# Shaping a nanobody against an IDEAL domain protein

The target was an IDEAL domain-containing protein from Bacillaceae, and the binder was a nanobody (VHH).

Target sequence: MDVNGKIIQGEFDRINDEFVLNQVKHFTTQSTLNKDQMDSIYDYLMNHKDEEDGQILTLNEQMLVRLSQEESSQFIEDLNQIRDLYE

Starting nanobody: EVQLVESGGGVVQPGRSLRLSCAASGFLLSDYSNHWVRQAPGKGLEWIGNIDTSGSTNYNPSLKSLVTISRDDSTNTLYLQMNSLRAEDTAIYYCARNVISGSSDGPLNVLVSWGKGTLVTVSS

Predicted structure:
Amino acid sequence: MDVNGKIIQGEFDRINDEFVLNQVKHFTTQSTLNKDQMDSIYDYLMNHKDEEDGQILTLNEQMLVRLSQEESSQFIEDLNQIRDLYE
Amino acid sequence: EVQLVESGGGVVQPGRSLRLSCAASGFLLSDYSNHWVRQAPGKGLEWIGNIDTSGSTNYNPSLKSLVTISRDDSTNTLYLQMNSLRAEDTAIYYCARNVISGSSDGPLNVLVSWGKGTLVTVSS
């Protein structure tokens, strides 16, 4: 099932119960996130959503991807939609 | 509480070396990939490098010859060795960890548990 969020895009794999991440903002990637990984990211972002400086993501361990406060809120919305797809 | 505390900053002369420390509490550094990041005055964040759960390191190519990251598991402390310091190395230096534990080659992560940083000023 395709997921096209504001910050991330990918595909939910119902057979393996995993989200296949293909894009973060304008950066292409290929990763998978299981429920525990998704929840870890979501819980942190929710507890820090009011930080004016936003958040810093790592992509492939080496790339820093900056999210503004507004982009972080959009990312939380994207993750919330995906979290409902996990068993 | 999960916490990272940077130390070892100060004023140093150009050409000198400095070792920064990052003391971790509430988690084991060996369970996560951990990073050094810096921010020069008026600039954005610059990734310095990381050390993963296996002890493997990766570095920003522009800094690779000048820095070394290491980890002491017995003291749960992360280190940044900086050599041949220049004025452009003046910055606040932070350590941070990935939110997702384990060997994390490839997945998306968030840098969390940022300390308050330690200021390094390279000045004659």

None of these nanobodies was made or tested, so every structure and binding effect here is computed. Residues are numbered sequentially along each chain, with no antibody numbering scheme.

The site combined a helical face, carrying the target's Gln37, Ile41 and Tyr44, with a strand running through Ile56, Leu57 and Thr58. That strand led into a loop bearing the acidic Glu61. The nanobody's CDR3 loop paired with the strand through backbone hydrogen bonds and laid side chains against the helix. CDR2 sat by Glu61, while framework residues covered the target's Ile56 and Leu64.

Each variant added one mutation to the parent sequence, meaning the best design up to that point.

## CDR3 along the target's strand

The first mutation was L111I. The nanobody's Leu111 made a backbone hydrogen bond with the target's Ile56 and rested against Ile56 and Thr58. The L111I form was predicted to grip the target less tightly, and it was set aside. Isoleucine kept those contacts, and the nanobody even gained others with the target's Glu61 and Ser40, so the contacts did not explain the loss.

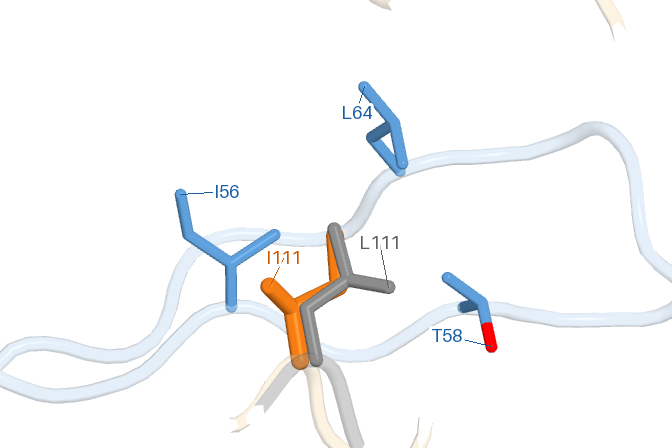
L111I beside the target's Ile56, Thr58 and Leu64, with the old side chain in gray, the new one in orange and target residues in blue. Throughout, dashed lines are the polar contacts of just the one model drawn; the text follows the consensus of the predictions, so the two can differ.

L108V changed a leucine that nestled among the target's Leu21, Leu57 and Phe75. Judged against the parent sequence, this variant's modelled hold was looser, so leucine stayed. The valine could not be placed with confidence, which leaves any explanation tentative. It is one carbon shorter and may not have reached far enough into this hydrophobic pocket.

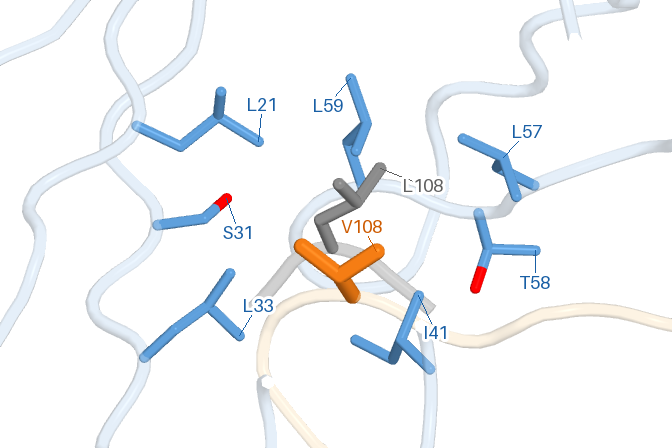
L108V among target residues including Leu21, Ile41, Leu57 and Leu59.

## Around the target's Glu61

D105P replaced a CDR3 aspartate that lay close to the target's Glu61. The variant's affinity was estimated to be higher than that of the parent sequence, and the mutation was carried forward. Proline only grazed Glu61, but the nanobody's Trp47 now leaned on that residue and hydrogen-bonded to its backbone. Removing the repulsion between two negative charges probably helped, and the proline ring may also have steadied the loop.

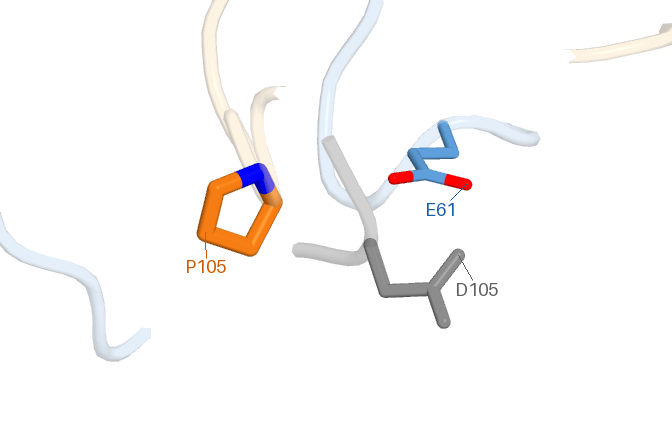
D105P next to the target's Glu61.

D52R altered a CDR2 aspartate that had no consistent contact with the target. In terms of predicted binding, D52R was a large improvement over the parent sequence, and it was kept. The arginine formed a salt bridge with the target's Glu61. The nanobody's Asn58 also gained a hydrogen bond to Glu61, while Trp47 lost its contacts there. The likely reason for the gain was that a long, positive side chain could reach and complement the glutamate, which a short, negative one could not.

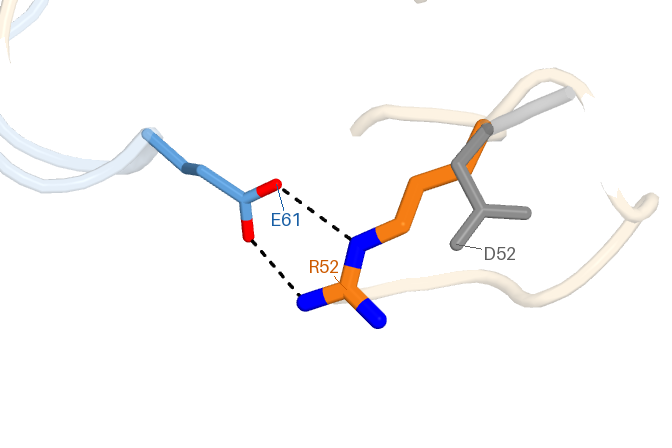
D52R with the target's Glu61.

## Between the strand and the helix

L111I was then tried in the nanobody carrying Pro105 and Arg52. Here Leu111 lay against the target's Thr58 and made its backbone bond with Ile56. Next to the parent sequence, the variant was predicted to bind far worse, and it was dropped. Isoleucine kept the bond and touched both residues, and the backbone of the nanobody's Val112 gained a hydrogen bond to the target's Tyr44. Again the contacts offered no explanation. Isoleucine branches closer to the backbone than leucine, which may have fitted the paired strands poorly.

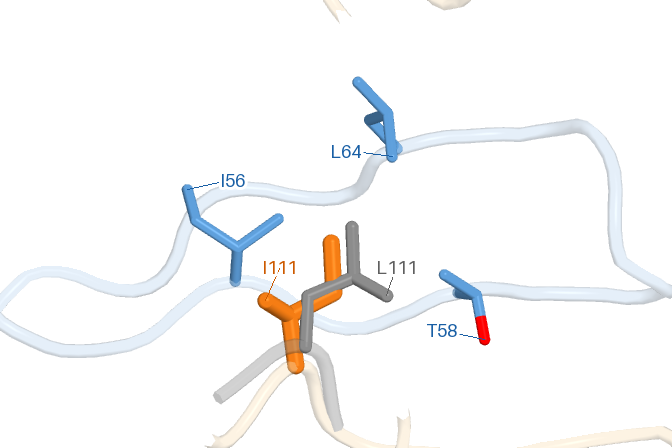
L111I against the target's Ile56, Thr58 and Leu64.

P107T exchanged a CDR3 proline that sat on the target's Ser31 and Leu33 and shared a backbone hydrogen bond with Asn60. The P107T form was computed to grip the target more tightly and became the parent sequence. Threonine made only light contact with the target's Ser31, Thr32, Leu33, Gln37 and Thr58. However, its neighbors Gly106 and Leu108 gained backbone hydrogen bonds to Ser31, and the nanobody's Trp47 settled back onto Glu61. Removing the ring plausibly let this stretch of backbone adjust to the target.

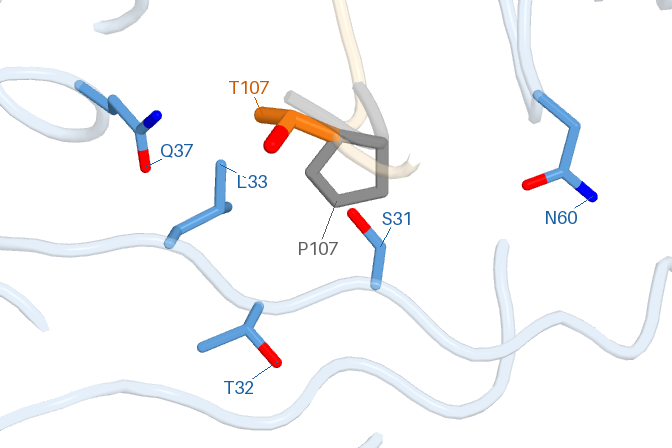
P107T near the target's Ser31, Thr32, Leu33, Gln37 and Asn60.

V110I added a carbon to a CDR3 valine seated among the target's Ile41, Tyr44 and Leu57. Judged against the parent sequence, the predicted hold was far looser, and valine was retained. Isoleucine kept those partners and also reached the target's Leu45. Elsewhere, the nanobody's Val37, Pro105 and Leu108 lost contact with the target's Leu64, Glu61 and Ile41, respectively. This suggests that valine already filled the space and that extra bulk shifted the rest of the interface.

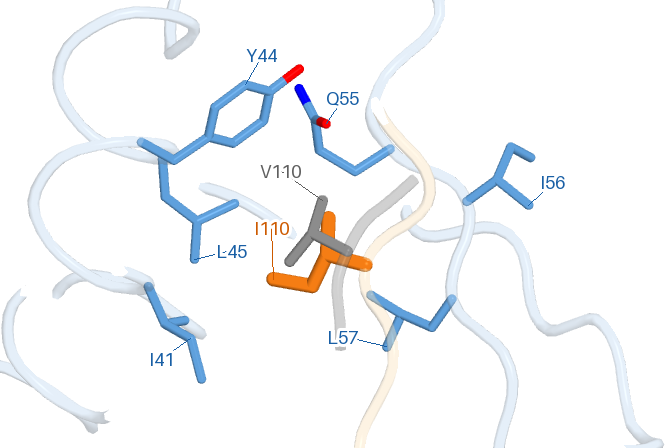
V110I among target residues including Ile41, Tyr44, Leu45 and Leu57.

## The middle of CDR3

S104T modified a nanobody serine that only brushed the target's Gln37. The variant's affinity was estimated to be close to that of the parent sequence, which stayed as it was. Threonine touched Gln37 just as lightly. With both side chains small, polar and at the edge of the interface, the added methyl group probably had little to act on.

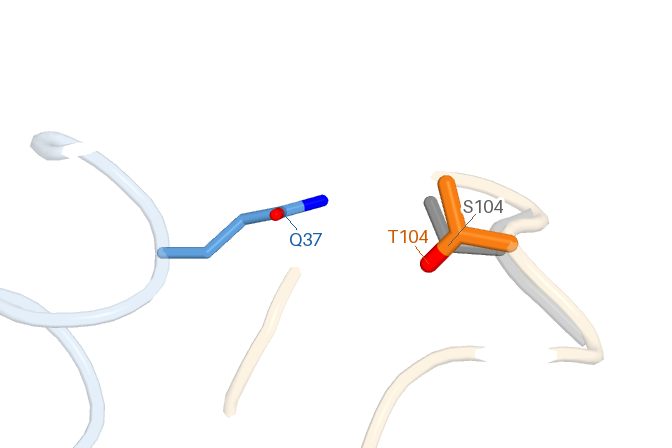
S104T beside the target's Gln37.

P105G changed the nanobody's Pro105, which by now rested against the target's Glu61. In terms of modelled binding, P105G was a step backward, so proline remained. Glycine made no lasting contact with the target. Since neither residue is charged, proline apparently offered more than relief from aspartate's repulsion, perhaps a small packing surface or a stiffer loop.

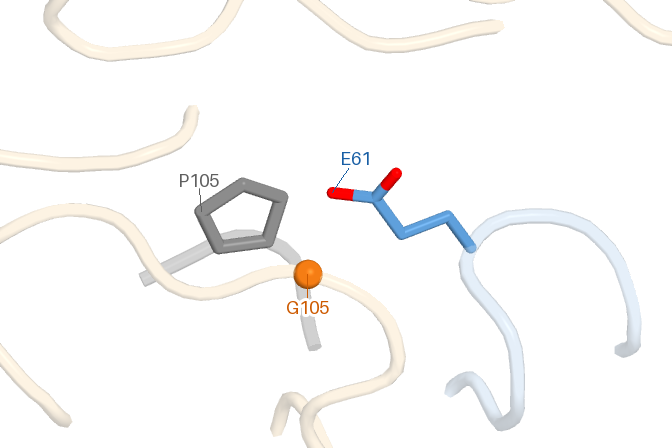
P105G next to the target's Glu61.

L108M substituted a nanobody leucine that now contacted the target's Leu21, Leu33, Ile41, Leu57 and Leu59, with a backbone hydrogen bond to Ser31. Next to the parent sequence, the variant was expected to bind about equally well, and it was not adopted. Methionine kept the hydrogen bond and lay against Leu21, Leu59 and Phe75. Taken with the valine result, this suggests that the pocket needed hydrophobic reach but allowed some freedom of shape.

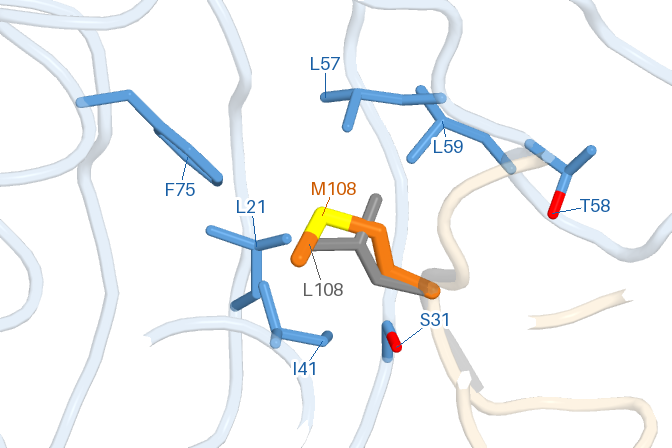
L108M among target residues including Leu21, Ser31, Leu59 and Phe75.

## The helical face

V112K put lysine in place of a CDR3 valine that leaned on the target's Tyr44. The V112K form was predicted to grip the target less tightly and was discarded. Lysine still lay against the tyrosine, and the nanobody's Val99 gained contact with the target's Ser40, so no lost contact accounted for the result. A flexible, charged side chain may simply have been a poorer partner for the aromatic ring than a compact, nonpolar one.

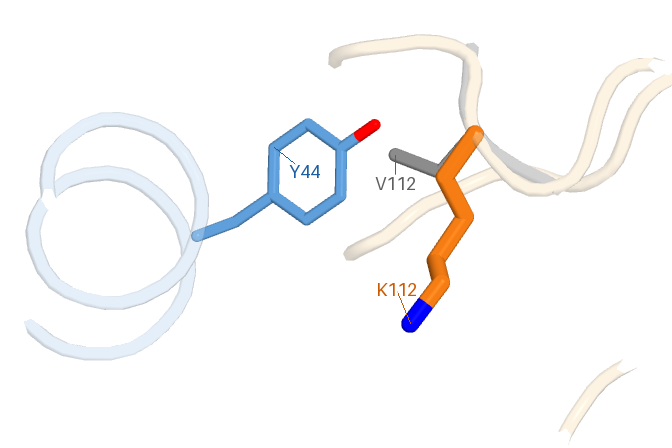
V112K against the target's Tyr44.

I100S swapped a CDR3 isoleucine that covered the target's Gln37 and Ile41. Judged against the parent sequence, the computed hold was looser, so isoleucine stayed. Serine merely skimmed the target's Gln37 and Ser40. The nanobody's Leu108 traded its contacts with the target's Ser31, Ile41 and Leu59 for one with Phe75, and its neighbor Thr107 gained a backbone bond with the target's Asn60. Serine was probably too small and polar to cover Ile41, and the loop seems to have shifted in response.

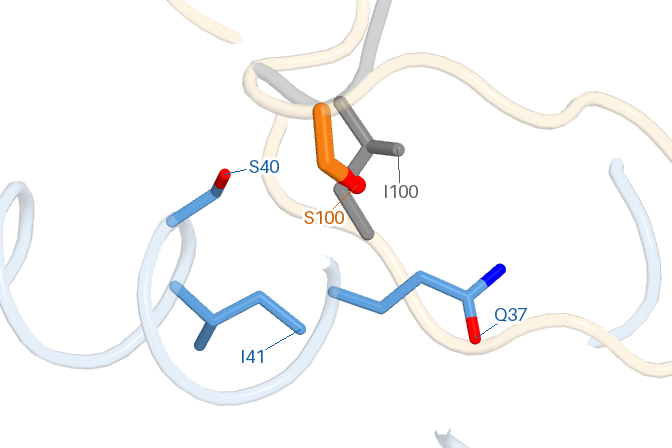
I100S near the target's Gln37, Ser40 and Ile41.

## CDR2 and the strand edge

R52G replaced the CDR2 arginine that formed the salt bridge with the target's Glu61. The variant's affinity was estimated to be lower than that of the parent sequence, and arginine was kept. Glycine had no stable contact with the target, and the nanobody's Leu108 lost its backbone bond to the target's Ser31. Arginine had now outranked both an acidic and a neutral residue, which suggests that the salt bridge itself contributed.

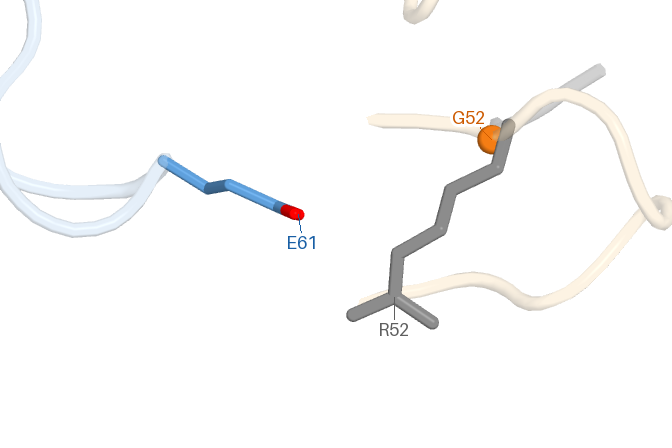
R52G with the target's Glu61.

L111W placed tryptophan where the nanobody's leucine met the target's Ile56 and Thr58. In terms of predicted binding, it was a large step backward, and the parent sequence stood. Tryptophan preserved those contacts and the backbone bond, and extended to the target's Leu64. Other CDR3 residues picked up the target's Tyr44, Leu45 and Phe75. However, the nanobody's Val37, Trp47 and Leu108 lost interactions with Leu64, Glu61 and Ser31, respectively. The big ring may have crowded the framework away from the target, at a position that seemed to need leucine's particular shape.

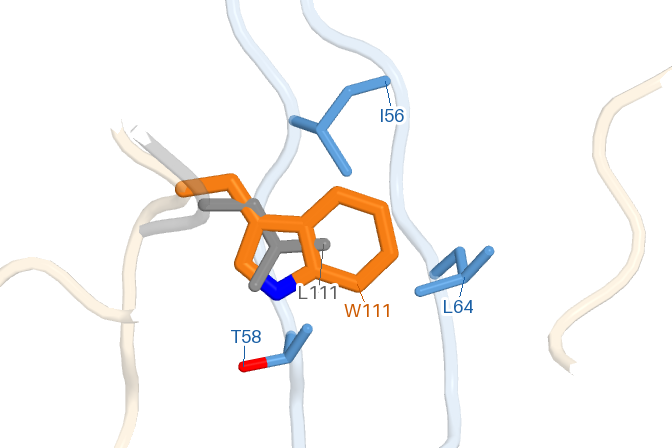
L111W beside the target's Ile56, Thr58 and Leu64.

## Over the target's Tyr44 and Ile41

V112D introduced aspartate at the nanobody valine resting on the target's Tyr44. Next to the parent sequence, the variant was predicted to bind far worse, and it was not kept. Aspartate still touched Tyr44, so the contacts alone did not explain the drop. Both charges had now fared worse than valine. Aspartate may have cost more because it holds its charge near the backbone and lacks lysine's long hydrocarbon stem to lay against the ring.

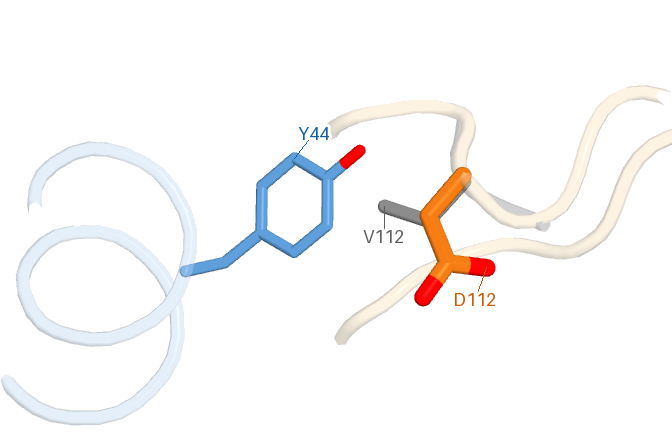
V112D against the target's Tyr44.

I100L exchanged the CDR3 isoleucine on the target's Gln37 and Ile41 for its isomer. The I100L form was computed to grip the target about as tightly, leaving the parent sequence unchanged. Leucine covered the same residues, although the nanobody's Leu108 lost contact with the target's Leu59. Alongside the serine result, this implies that nonpolar bulk mattered more here than the position of the branch.

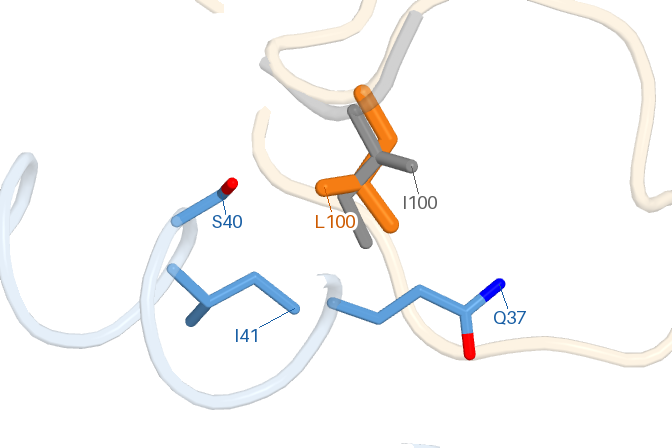
I100L near the target's Gln37, Ser40 and Ile41.

## The whole interface

The best design carried D52R, D105P and P107T. Its predicted binding was far better than that of the starting nanobody, and its interface was modelled with confidence.

Final nanobody: EVQLVESGGGVVQPGRSLRLSCAASGFLLSDYSNHWVRQAPGKGLEWIGNIRTSGSTNYNPSLKSLVTISRDDSTNTLYLQMNSLRAEDTAIYYCARNVISGSSPGTLNVLVSWGKGTLVTVSS

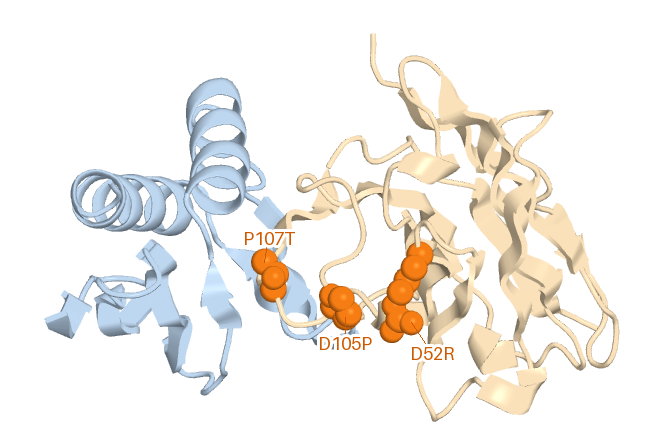
The final complex, with the target in pale blue, the nanobody in pale orange and the side chains that differ from the start as orange spheres.

The predictions favor a binder whose CDR3 backbone pairs with the target's Ile56 and Thr58, surrounded by closely fitted nonpolar side chains. On the nanobody, that means leucine at 111, valine at 110 and 112, leucine or methionine at 108, and isoleucine or leucine at 100. Its Val37, Leu45, Trp47, Val99 and Trp114 completed the modelled packing, though they were never varied.

Near the target's Glu61, the predictions favor arginine at binder position 52 and proline at 105. At binder position 107 they prefer threonine to proline, probably because the neighboring backbone can then bond to the target's Ser31. Position 104 accepts serine or threonine.

They argue against acidic binder residues near Glu61, either charge at 112, smaller side chains at 100 or 108, extra bulk at 110 or 111, and a branch next to the backbone at 111. In the hydrophobic center of this site, they favor a side chain that fits over one that merely touches more of the target.